Engineer: An exposed phenylalanine sits amid the strands of this site on the KH-like domain of the GTPase Der from Heliobacterium modesticaldum.

The target is: RRISTSVLNELLADIQRVTPAPTDRGRRLKILFVTQTAVKPPTFVFFVNDEDLFHFSYRRHVENRFRETFGFEGVPMRFFIRERE

The starting nanobody is: QVKLEESGGGLVQAGGSLRLSCAASERTSSDFIMAWFRQAPGAEREFVAVIDWSDGSTYYADSVKGRFTISRDNAKVTVYLQMNNLKREDTAVYFCAVFEPAGLFTPAEFYDYWGQGTQVTVSS

Co-folded model of the target and the binder:
């Protein structure tokens, strides 16, 4: 199942608003936008300000929200991080 | 290989409007994403807006929601950024970017293409 870029990003914005990423040395992860690039398995690519800020615990939180919201419980999903240039 | 040609920048008074264009070469696939970024002097490049070419869905940075609109012309493989109610904070070089998936077997890999940028200056 492919989810539109607008729907993905509305959820992403809500996640960051409700549970901001922790700061690291005075900097905070900013996830600029997300898109889905495959459906088998569902694969998402996140474009971020600094990939080193996307720590495992926050990534797991984002993944869980995606599973819960889009009905992917028990489905292997792939999440990839791209730093903007 | 994708080549990007940006146009439409210029000097405008606060409250005014501009429309930016970004034409992609005919060598793009149908599964690409086009986006606008901007960079003010002394600042990091920031996200402005994105359009997913495959379904036309869009997303905007909070700072521009309600004022900027991204749209496309499928026949020309061209994206537009309509900028209304411009503010001094919108002064920046605006860059068009294309993110093209590298292939069906490498869904996380993208080819990134960037335009040269077009200056938008908002005077008070």
């Amino acid at each position: 199942r492919r989810i539109s870029t607008s729907v993905l990003n509305e959820l992403l914005a809500d996640i960051q608003r409700v549970t901001p990423a922790p700061t690291d040395r005075g900097r905070r992860l900013k996830i600029l936008f997300v898109t889905q690039t495959a459906v088998k398995p569902p694969t998402f690519v996140f474009f971020v300000n600094d990939e080193d800020l996307f720590h495992f615990s926050y990534r797991r939180h984002v993944e869980n929200r995606f599973r819960e919201t889009f009905g992917f419980e028990g489905v292997p999903m792939r999440f990839f991080i791209r730093e903007r240039e | 290989q994708v080549k990007l040609e940006e146009s439409g920048g210029g000097l405008v008074q606060a409250g005014g409007s501009l429309r930016l264009s970004c034409a992609a070469s005919e060598r793009t696939s149908s599964d690409f994403i086009m986006a606008w970024f901007r960079q003010a002097p002394g600042a990091e490049r920031e996200f402005v807006a994105v359009i997913d070419w495959s379904d036309g869905s869009t997303y905007y940075a909070d700072s521009v929601k309600g004022r900027f609109t991204i749209s496309r012309d499928n026949a020309k493989v061209t994206v537009y950024l309509q900028m209304n109610n411009l503010k001094r904070e919108d002064t920046a070089v605006y860059f068009c970017a294309v993110f093209e998936p590298a292939g069906l077997f490498t869904p996380a890999e993208f080819y990134d293409y960037w335009g040269q940028g077009t200056q938008v200056t908002v005077s008070s």

Analyst: That is target Phe47, with Phe33 and Val45 nearby. Numbering runs sequentially along each chain, without an antibody scheme. All structures and outcomes here are computed, and real binding may differ.

Engineer: Binder Asp55, in CDR2, grazes target Arg2, Ser4 and Thr5. Is Asp55 to Ser bad news for binding?

Analyst: Yes, predicted bad news, with no reliable pose. The negative charge may complement Arg2 even without close contact.

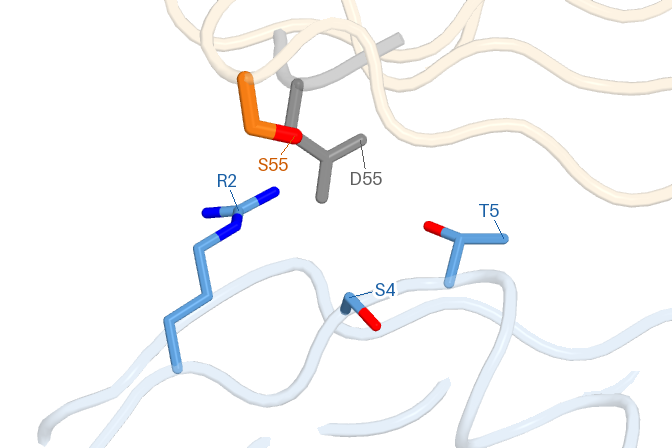
Asp55 to Ser near target Arg2, Ser4 and Thr5, with the old side chain gray, the new orange and target residues blue. Dashes in these pictures mark polar contacts in a single prediction; the text counts only contacts that most of the models share.

Engineer: Would Asp55 to Tyr, at that same spot, outcompete the current lead?

Analyst: No, it is predicted to lose heavily, again without a dependable pose. Both replacements remove the charge, and the ring may add crowding.

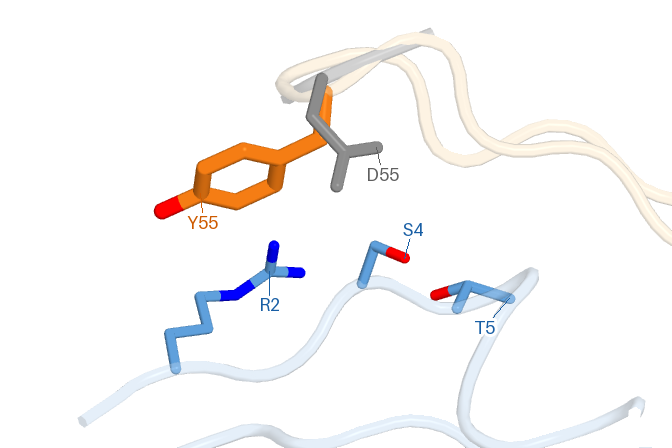
Asp55 to Tyr, overlaid on the earlier pose, near target Arg2, Ser4 and Thr5.

Engineer: CDR2's Tyr59 rests against Asn9 in the target's helix. Would ordering Tyr59 to Leu give me a better binder?

Analyst: No, a worse one in the prediction, and its placement is uncertain. A flat, polar ring may suit asparagine better than a branched hydrocarbon does.

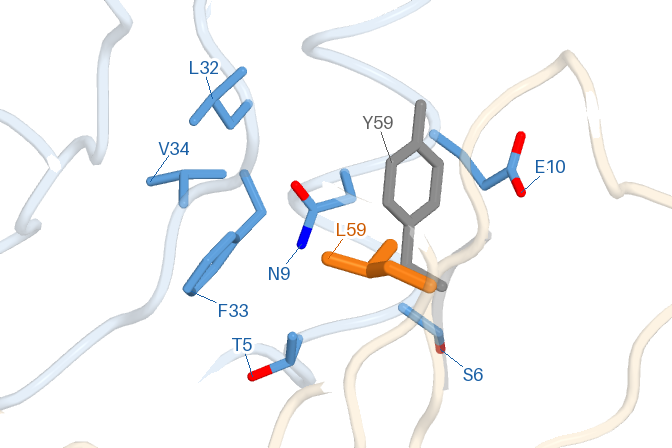
Tyr59 to Leu, overlaid on the earlier pose, near target Asn9 and Phe33.

Engineer: In CDR3, Pro107 touches target Thr43, and its backbone hydrogen-bonds to Thr37. Does Pro107 to Glu hurt?

Analyst: Yes, badly, the model suggests, and no trustworthy pose emerges. Proline's rigidity probably helps shape the loop.

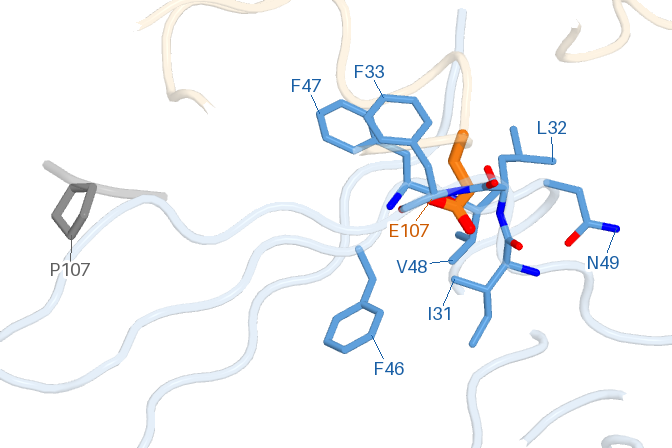
Pro107 to Glu, overlaid on the earlier pose, with target Leu32, Phe33 and Phe47.

Engineer: CDR1's Ile33 lies against target Phe33 and Thr35. Would Ile33 to Leu beat the current lead?

Analyst: Yes, it is predicted to, and it becomes the current lead. Leucine keeps both contacts and reaches target Phe47, perhaps because it branches farther from the backbone. Binder Tyr59 also gains target Phe33, and binder Phe110 gains Arg82.

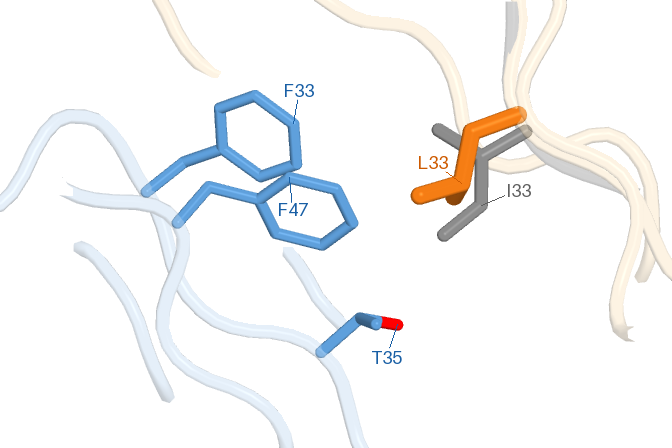
Ile33 to Leu with target Phe33, Thr35 and Phe47.

Engineer: Tyr59 now touches target Asn9 and Phe33, while CDR3's Asp112 forms salt bridges with Arg82 and Arg84. Would ordering Tyr59 to His with Asp112 to Tyr get me a better binder?

Analyst: Yes, a better predicted binder, so both carry forward. His59 keeps only Asn9, and Tyr112 lies against target Phe47, Arg84 and Glu85. Binder Leu33 loses both phenylalanines, and Phe110 loses Arg82. The ring's packing may outweigh exposed salt bridges, but this mutant cannot apportion credit.

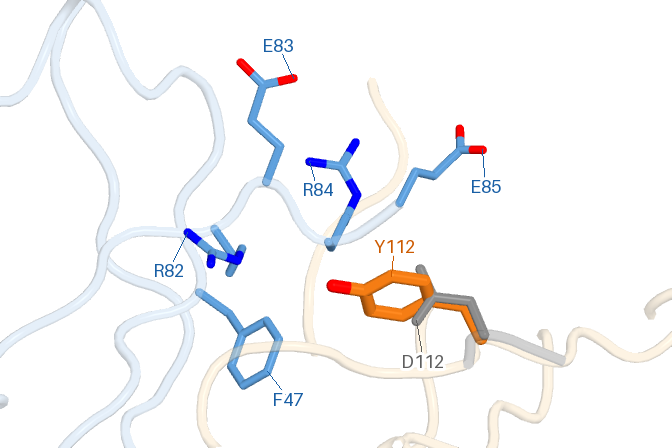
Asp112 to Tyr with target Phe47, Arg82, Arg84 and Glu85.

Engineer: CDR2's Ser54 has no consistent target contact in the current lead. Is Ser54 to Asn bad news?

Analyst: Neither good nor bad, by prediction, so serine stays. Asparagine only brushes target Arg2, apparently adding little.

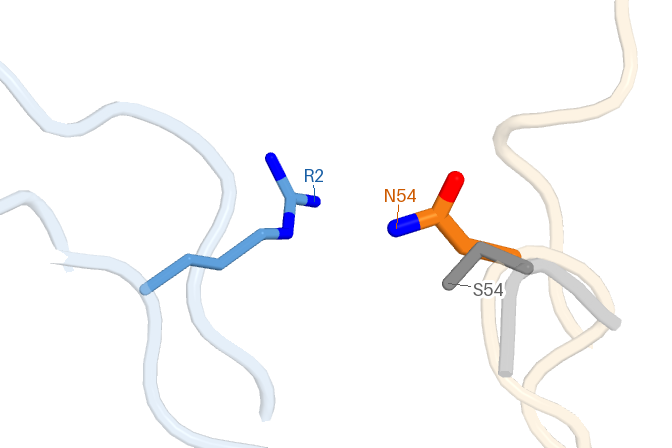
Ser54 to Asn with target Arg2.

Engineer: Would Ser54 to Arg, from that same unengaged position, outcompete the current lead?

Analyst: Yes, it is expected to, and it takes over. Arginine hydrogen-bonds to target Thr35 and the backbone of Gln36. Its reach seems to repay the cost of sitting near the like-charged Arg2.

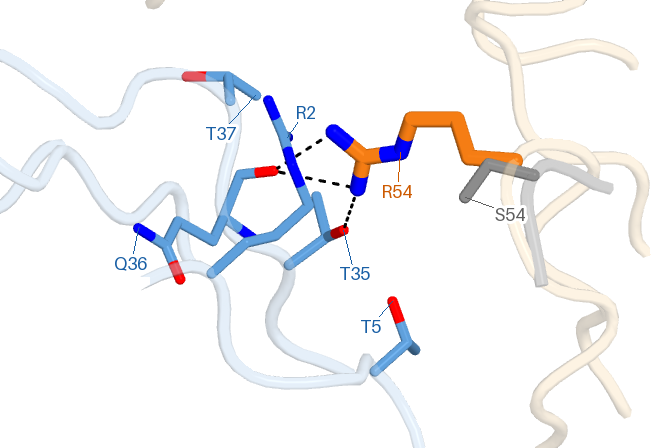
Ser54 to Arg with target Arg2, Thr35 and Gln36.

Engineer: CDR3's Phe110 covers target Thr37, Val45 and Phe47. Would Phe110 to Asn be a better binder to order?

Analyst: No, a far worse one in the model. Asparagine makes no lasting contact, binder Pro107 loses its partners, and binder Leu104 moves onto Val45. Without the ring on this hydrophobic patch, the loop appears to settle differently.

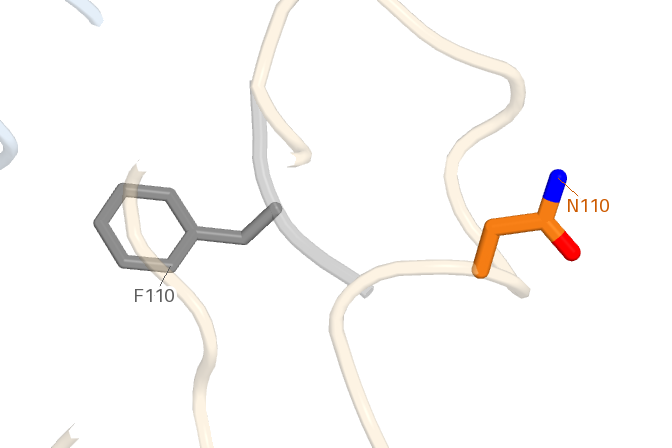
Phe110 to Asn, with the old binder overlaid on the new pose and no target residue close enough to draw.

Engineer: Tyr112 touches target Phe47, Arg84 and Glu85 and hydrogen-bonds to the Glu83 backbone. Is reverting Tyr112 to Asp bad news?

Analyst: Yes, predicted binding weakens. Aspartate offers just a salt bridge to Arg84. With His59 unchanged, this supports tyrosine's own contribution.

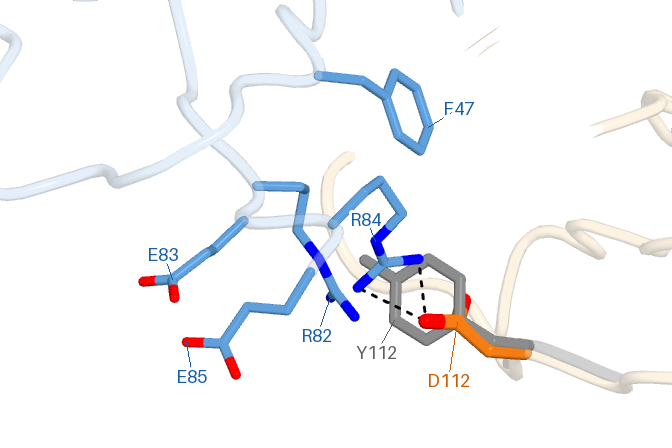
Tyr112 to Asp with target Phe47, Glu83, Arg84 and Glu85.

Engineer: Would Tyr112 to Ala win against the current lead and those tyrosine contacts?

Analyst: No, it is expected to lose. Alanine scarcely reaches Arg84, presumably leaving the ring's space unfilled.

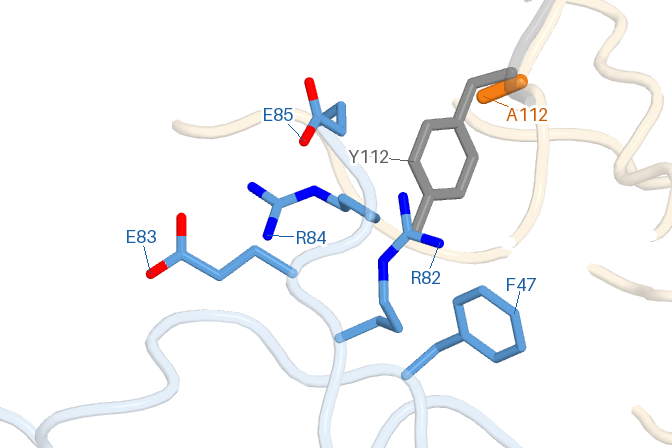
Tyr112 to Ala with target Phe47, Glu83, Arg84 and Glu85.

Engineer: CDR2's Ser57 nestles against target Ser6 and hydrogen-bonds to the backbone of Thr5 and Ser6. Would ordering Ser57 to Asp improve my binder?

Analyst: No, it is predicted to be much worse. Aspartate keeps those contacts and adds hydrogen bonds to Ser4 and Ser6, so contacts don't explain the drop. Partly burying a charge may be costly.

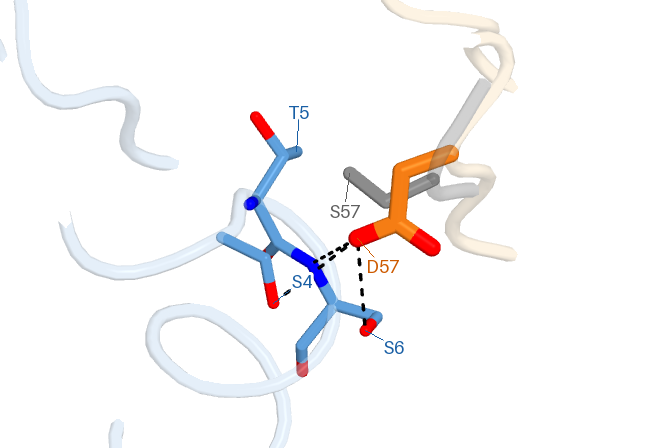
Ser57 to Asp with target Ser4, Thr5 and Ser6.

Engineer: Back at the tyrosine beside target Phe47 and the tail, does Tyr112 to Trp harm binding?

Analyst: Yes, severely, as modelled. Tryptophan touches target Phe33, Phe47 and Arg84 but loses Glu85 and the Glu83 hydrogen bond. Binder Phe99 and Pro107 also shed contacts, suggesting the larger ring disturbs its neighbours.

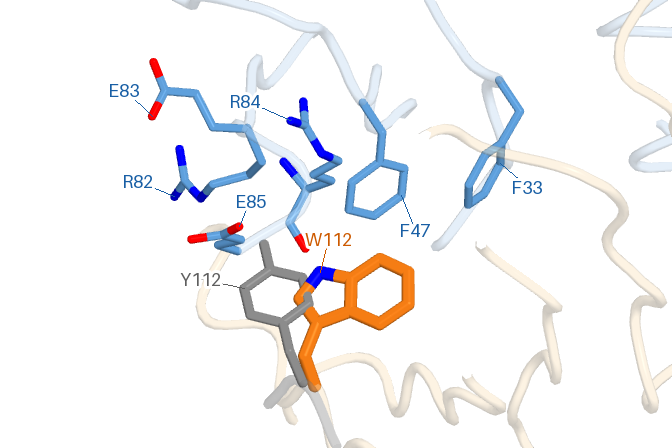
Tyr112 to Trp with target Phe33, Phe47, Glu83 and Arg84.

Engineer: CDR3's Phe99 meets target Phe33, Phe47 and Arg84. Would Phe99 to Met outcompete the current lead?

Analyst: No, it is predicted to fall far behind, with no convincing pose. A flexible chain probably cannot replace a flat ring among these aromatics.

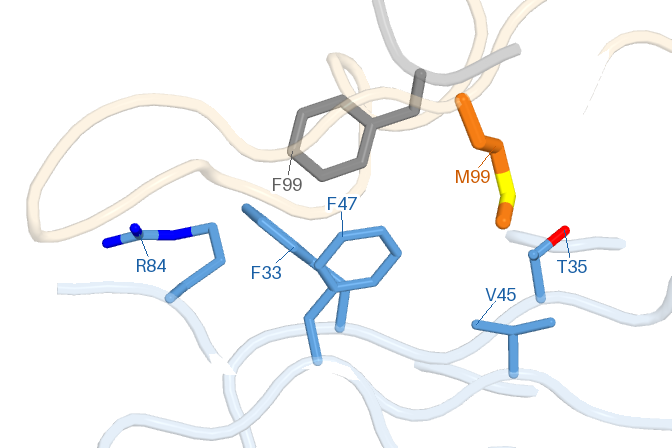
Phe99 to Met with target Phe33, Phe47 and Arg84.

Engineer: Arg54 hydrogen-bonds to target Thr35 and Gln36, and Ser57 to the helix backbone. Would ordering Arg54 to Phe with Ser57 to Asn give a better binder?

Analyst: No, a much poorer one by prediction, with no reliable placement. Phenylalanine cannot make arginine's hydrogen bonds, and asparagine may crowd the helix. Either could be responsible.

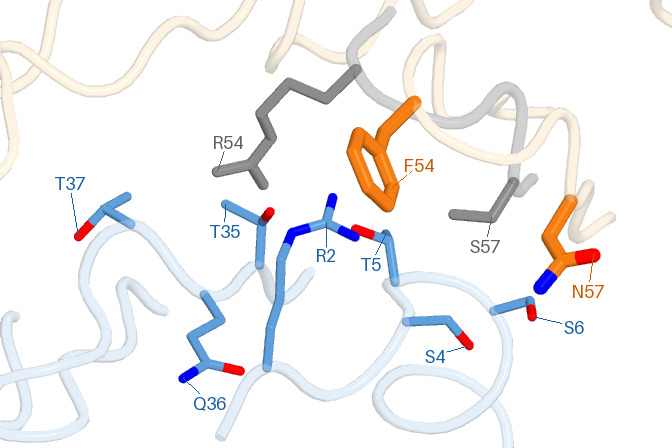
Arg54 to Phe and Ser57 to Asn with target Thr5, Ser6, Thr35 and Gln36.

Engineer: With Ser57 at the helix and Phe99 against the target's phenylalanines, is Ser57 to Arg plus Phe99 to Leu bad news?

Analyst: Yes, very bad news in the prediction, and the pose is unresolved. Added bulk and a lost ring are both plausible causes, inseparable here.

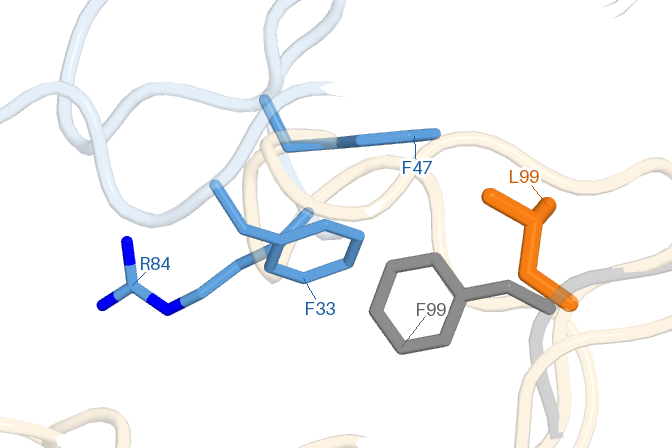
Phe99 to Leu, overlaid on the earlier pose, with target Phe33, Phe47 and Arg84.

Engineer: CDR3's Ala108 touches target Phe80, and its backbone hydrogen-bonds to Arg82. Would Ala108 to Tyr beat the current lead?

Analyst: Probably not; they are modelled as evenly matched, so alanine stays. Tyrosine keeps both contacts while binder Pro107 loses Thr43. There seems to be room for a ring but little reward.

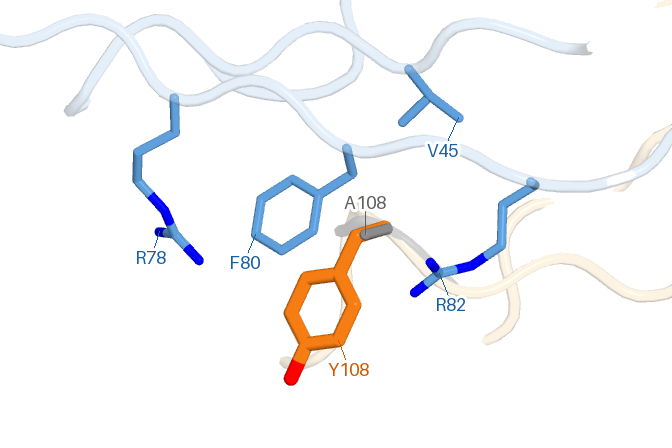
Ala108 to Tyr with target Phe80 and Arg82.

Engineer: Would ordering Phe110 to Leu, over target Thr37, Val45 and Phe47, give me a better binder?

Analyst: No, the prediction is far worse. Leucine retains only Val45 and adds a backbone hydrogen bond to Arg82, while binder Phe37 and Phe99 lose Arg84. Hydrophobicity alone seems insufficient.

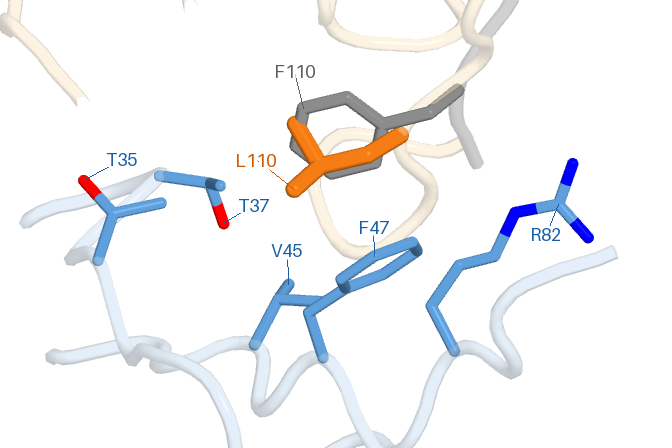
Phe110 to Leu with target Thr37, Val45, Phe47 and Arg82.

Engineer: CDR2's Thr58 skims target Ser6, and Phe110 spans that same patch. Is Thr58 to Asn with Phe110 to Met bad news?

Analyst: Yes, predicted binding declines. Asn58 gains a backbone hydrogen bond to Ser6, but Met110 holds only target Phe47. Losing the ring is the likelier cause, though neither mutation is isolated.

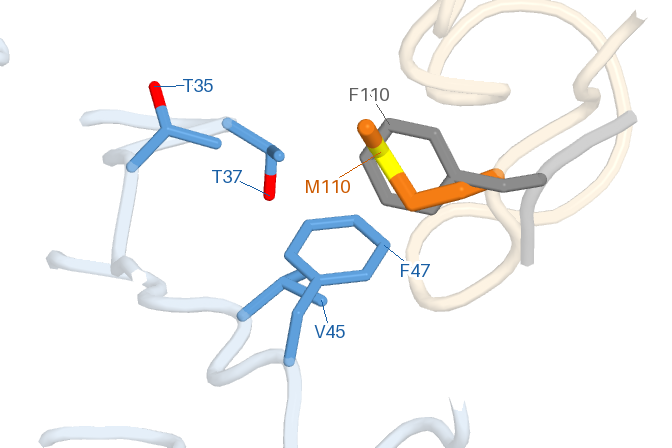
Phe110 to Met with target Thr37, Val45 and Phe47.

Engineer: Which design comes out best?

Analyst: The one combining Ile33 to Leu, Ser54 to Arg, Tyr59 to His and Asp112 to Tyr. It is predicted to bind far better than the start, with moderate confidence in the interface.

Its sequence is: QVKLEESGGGLVQAGGSLRLSCAASERTSSDFLMAWFRQAPGAEREFVAVIDWRDGSTHYADSVKGRFTISRDNAKVTVYLQMNNLKREDTAVYFCAVFEPAGLFTPAEFYYYWGQGTQVTVSS

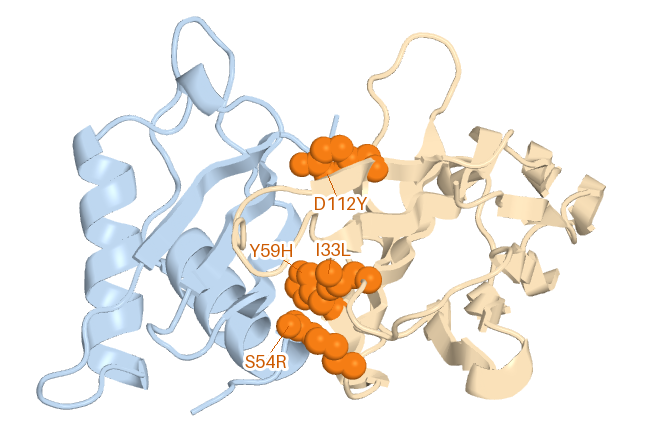
The final complex, with the target pale blue, the binder pale orange and side chains that differ from the start as orange spheres.

Engineer: What does this target want from a binder?

Analyst: The predictions favor aromatic rings over target Phe33, Val45 and Phe47: phenylalanine at binder 99 and 110, and tyrosine at 112, which also reaches the target's tail. Framework Phe37 and Phe47 and CDR2's Val50 add packing in the model. Around that core, the preferences are leucine at 33, proline at 107, a far-reaching arginine at 54, aspartate at 55 and a small, neutral serine at 57. Position 59 appears to suit a polar ring, and 108 accepts alanine or tyrosine.

The predictions argue against replacing the core rings with aliphatic or small polar side chains, enlarging 112 to tryptophan, or putting an acid at 57 or 107. An extra hydrogen bond or salt bridge does not by itself improve predicted binding.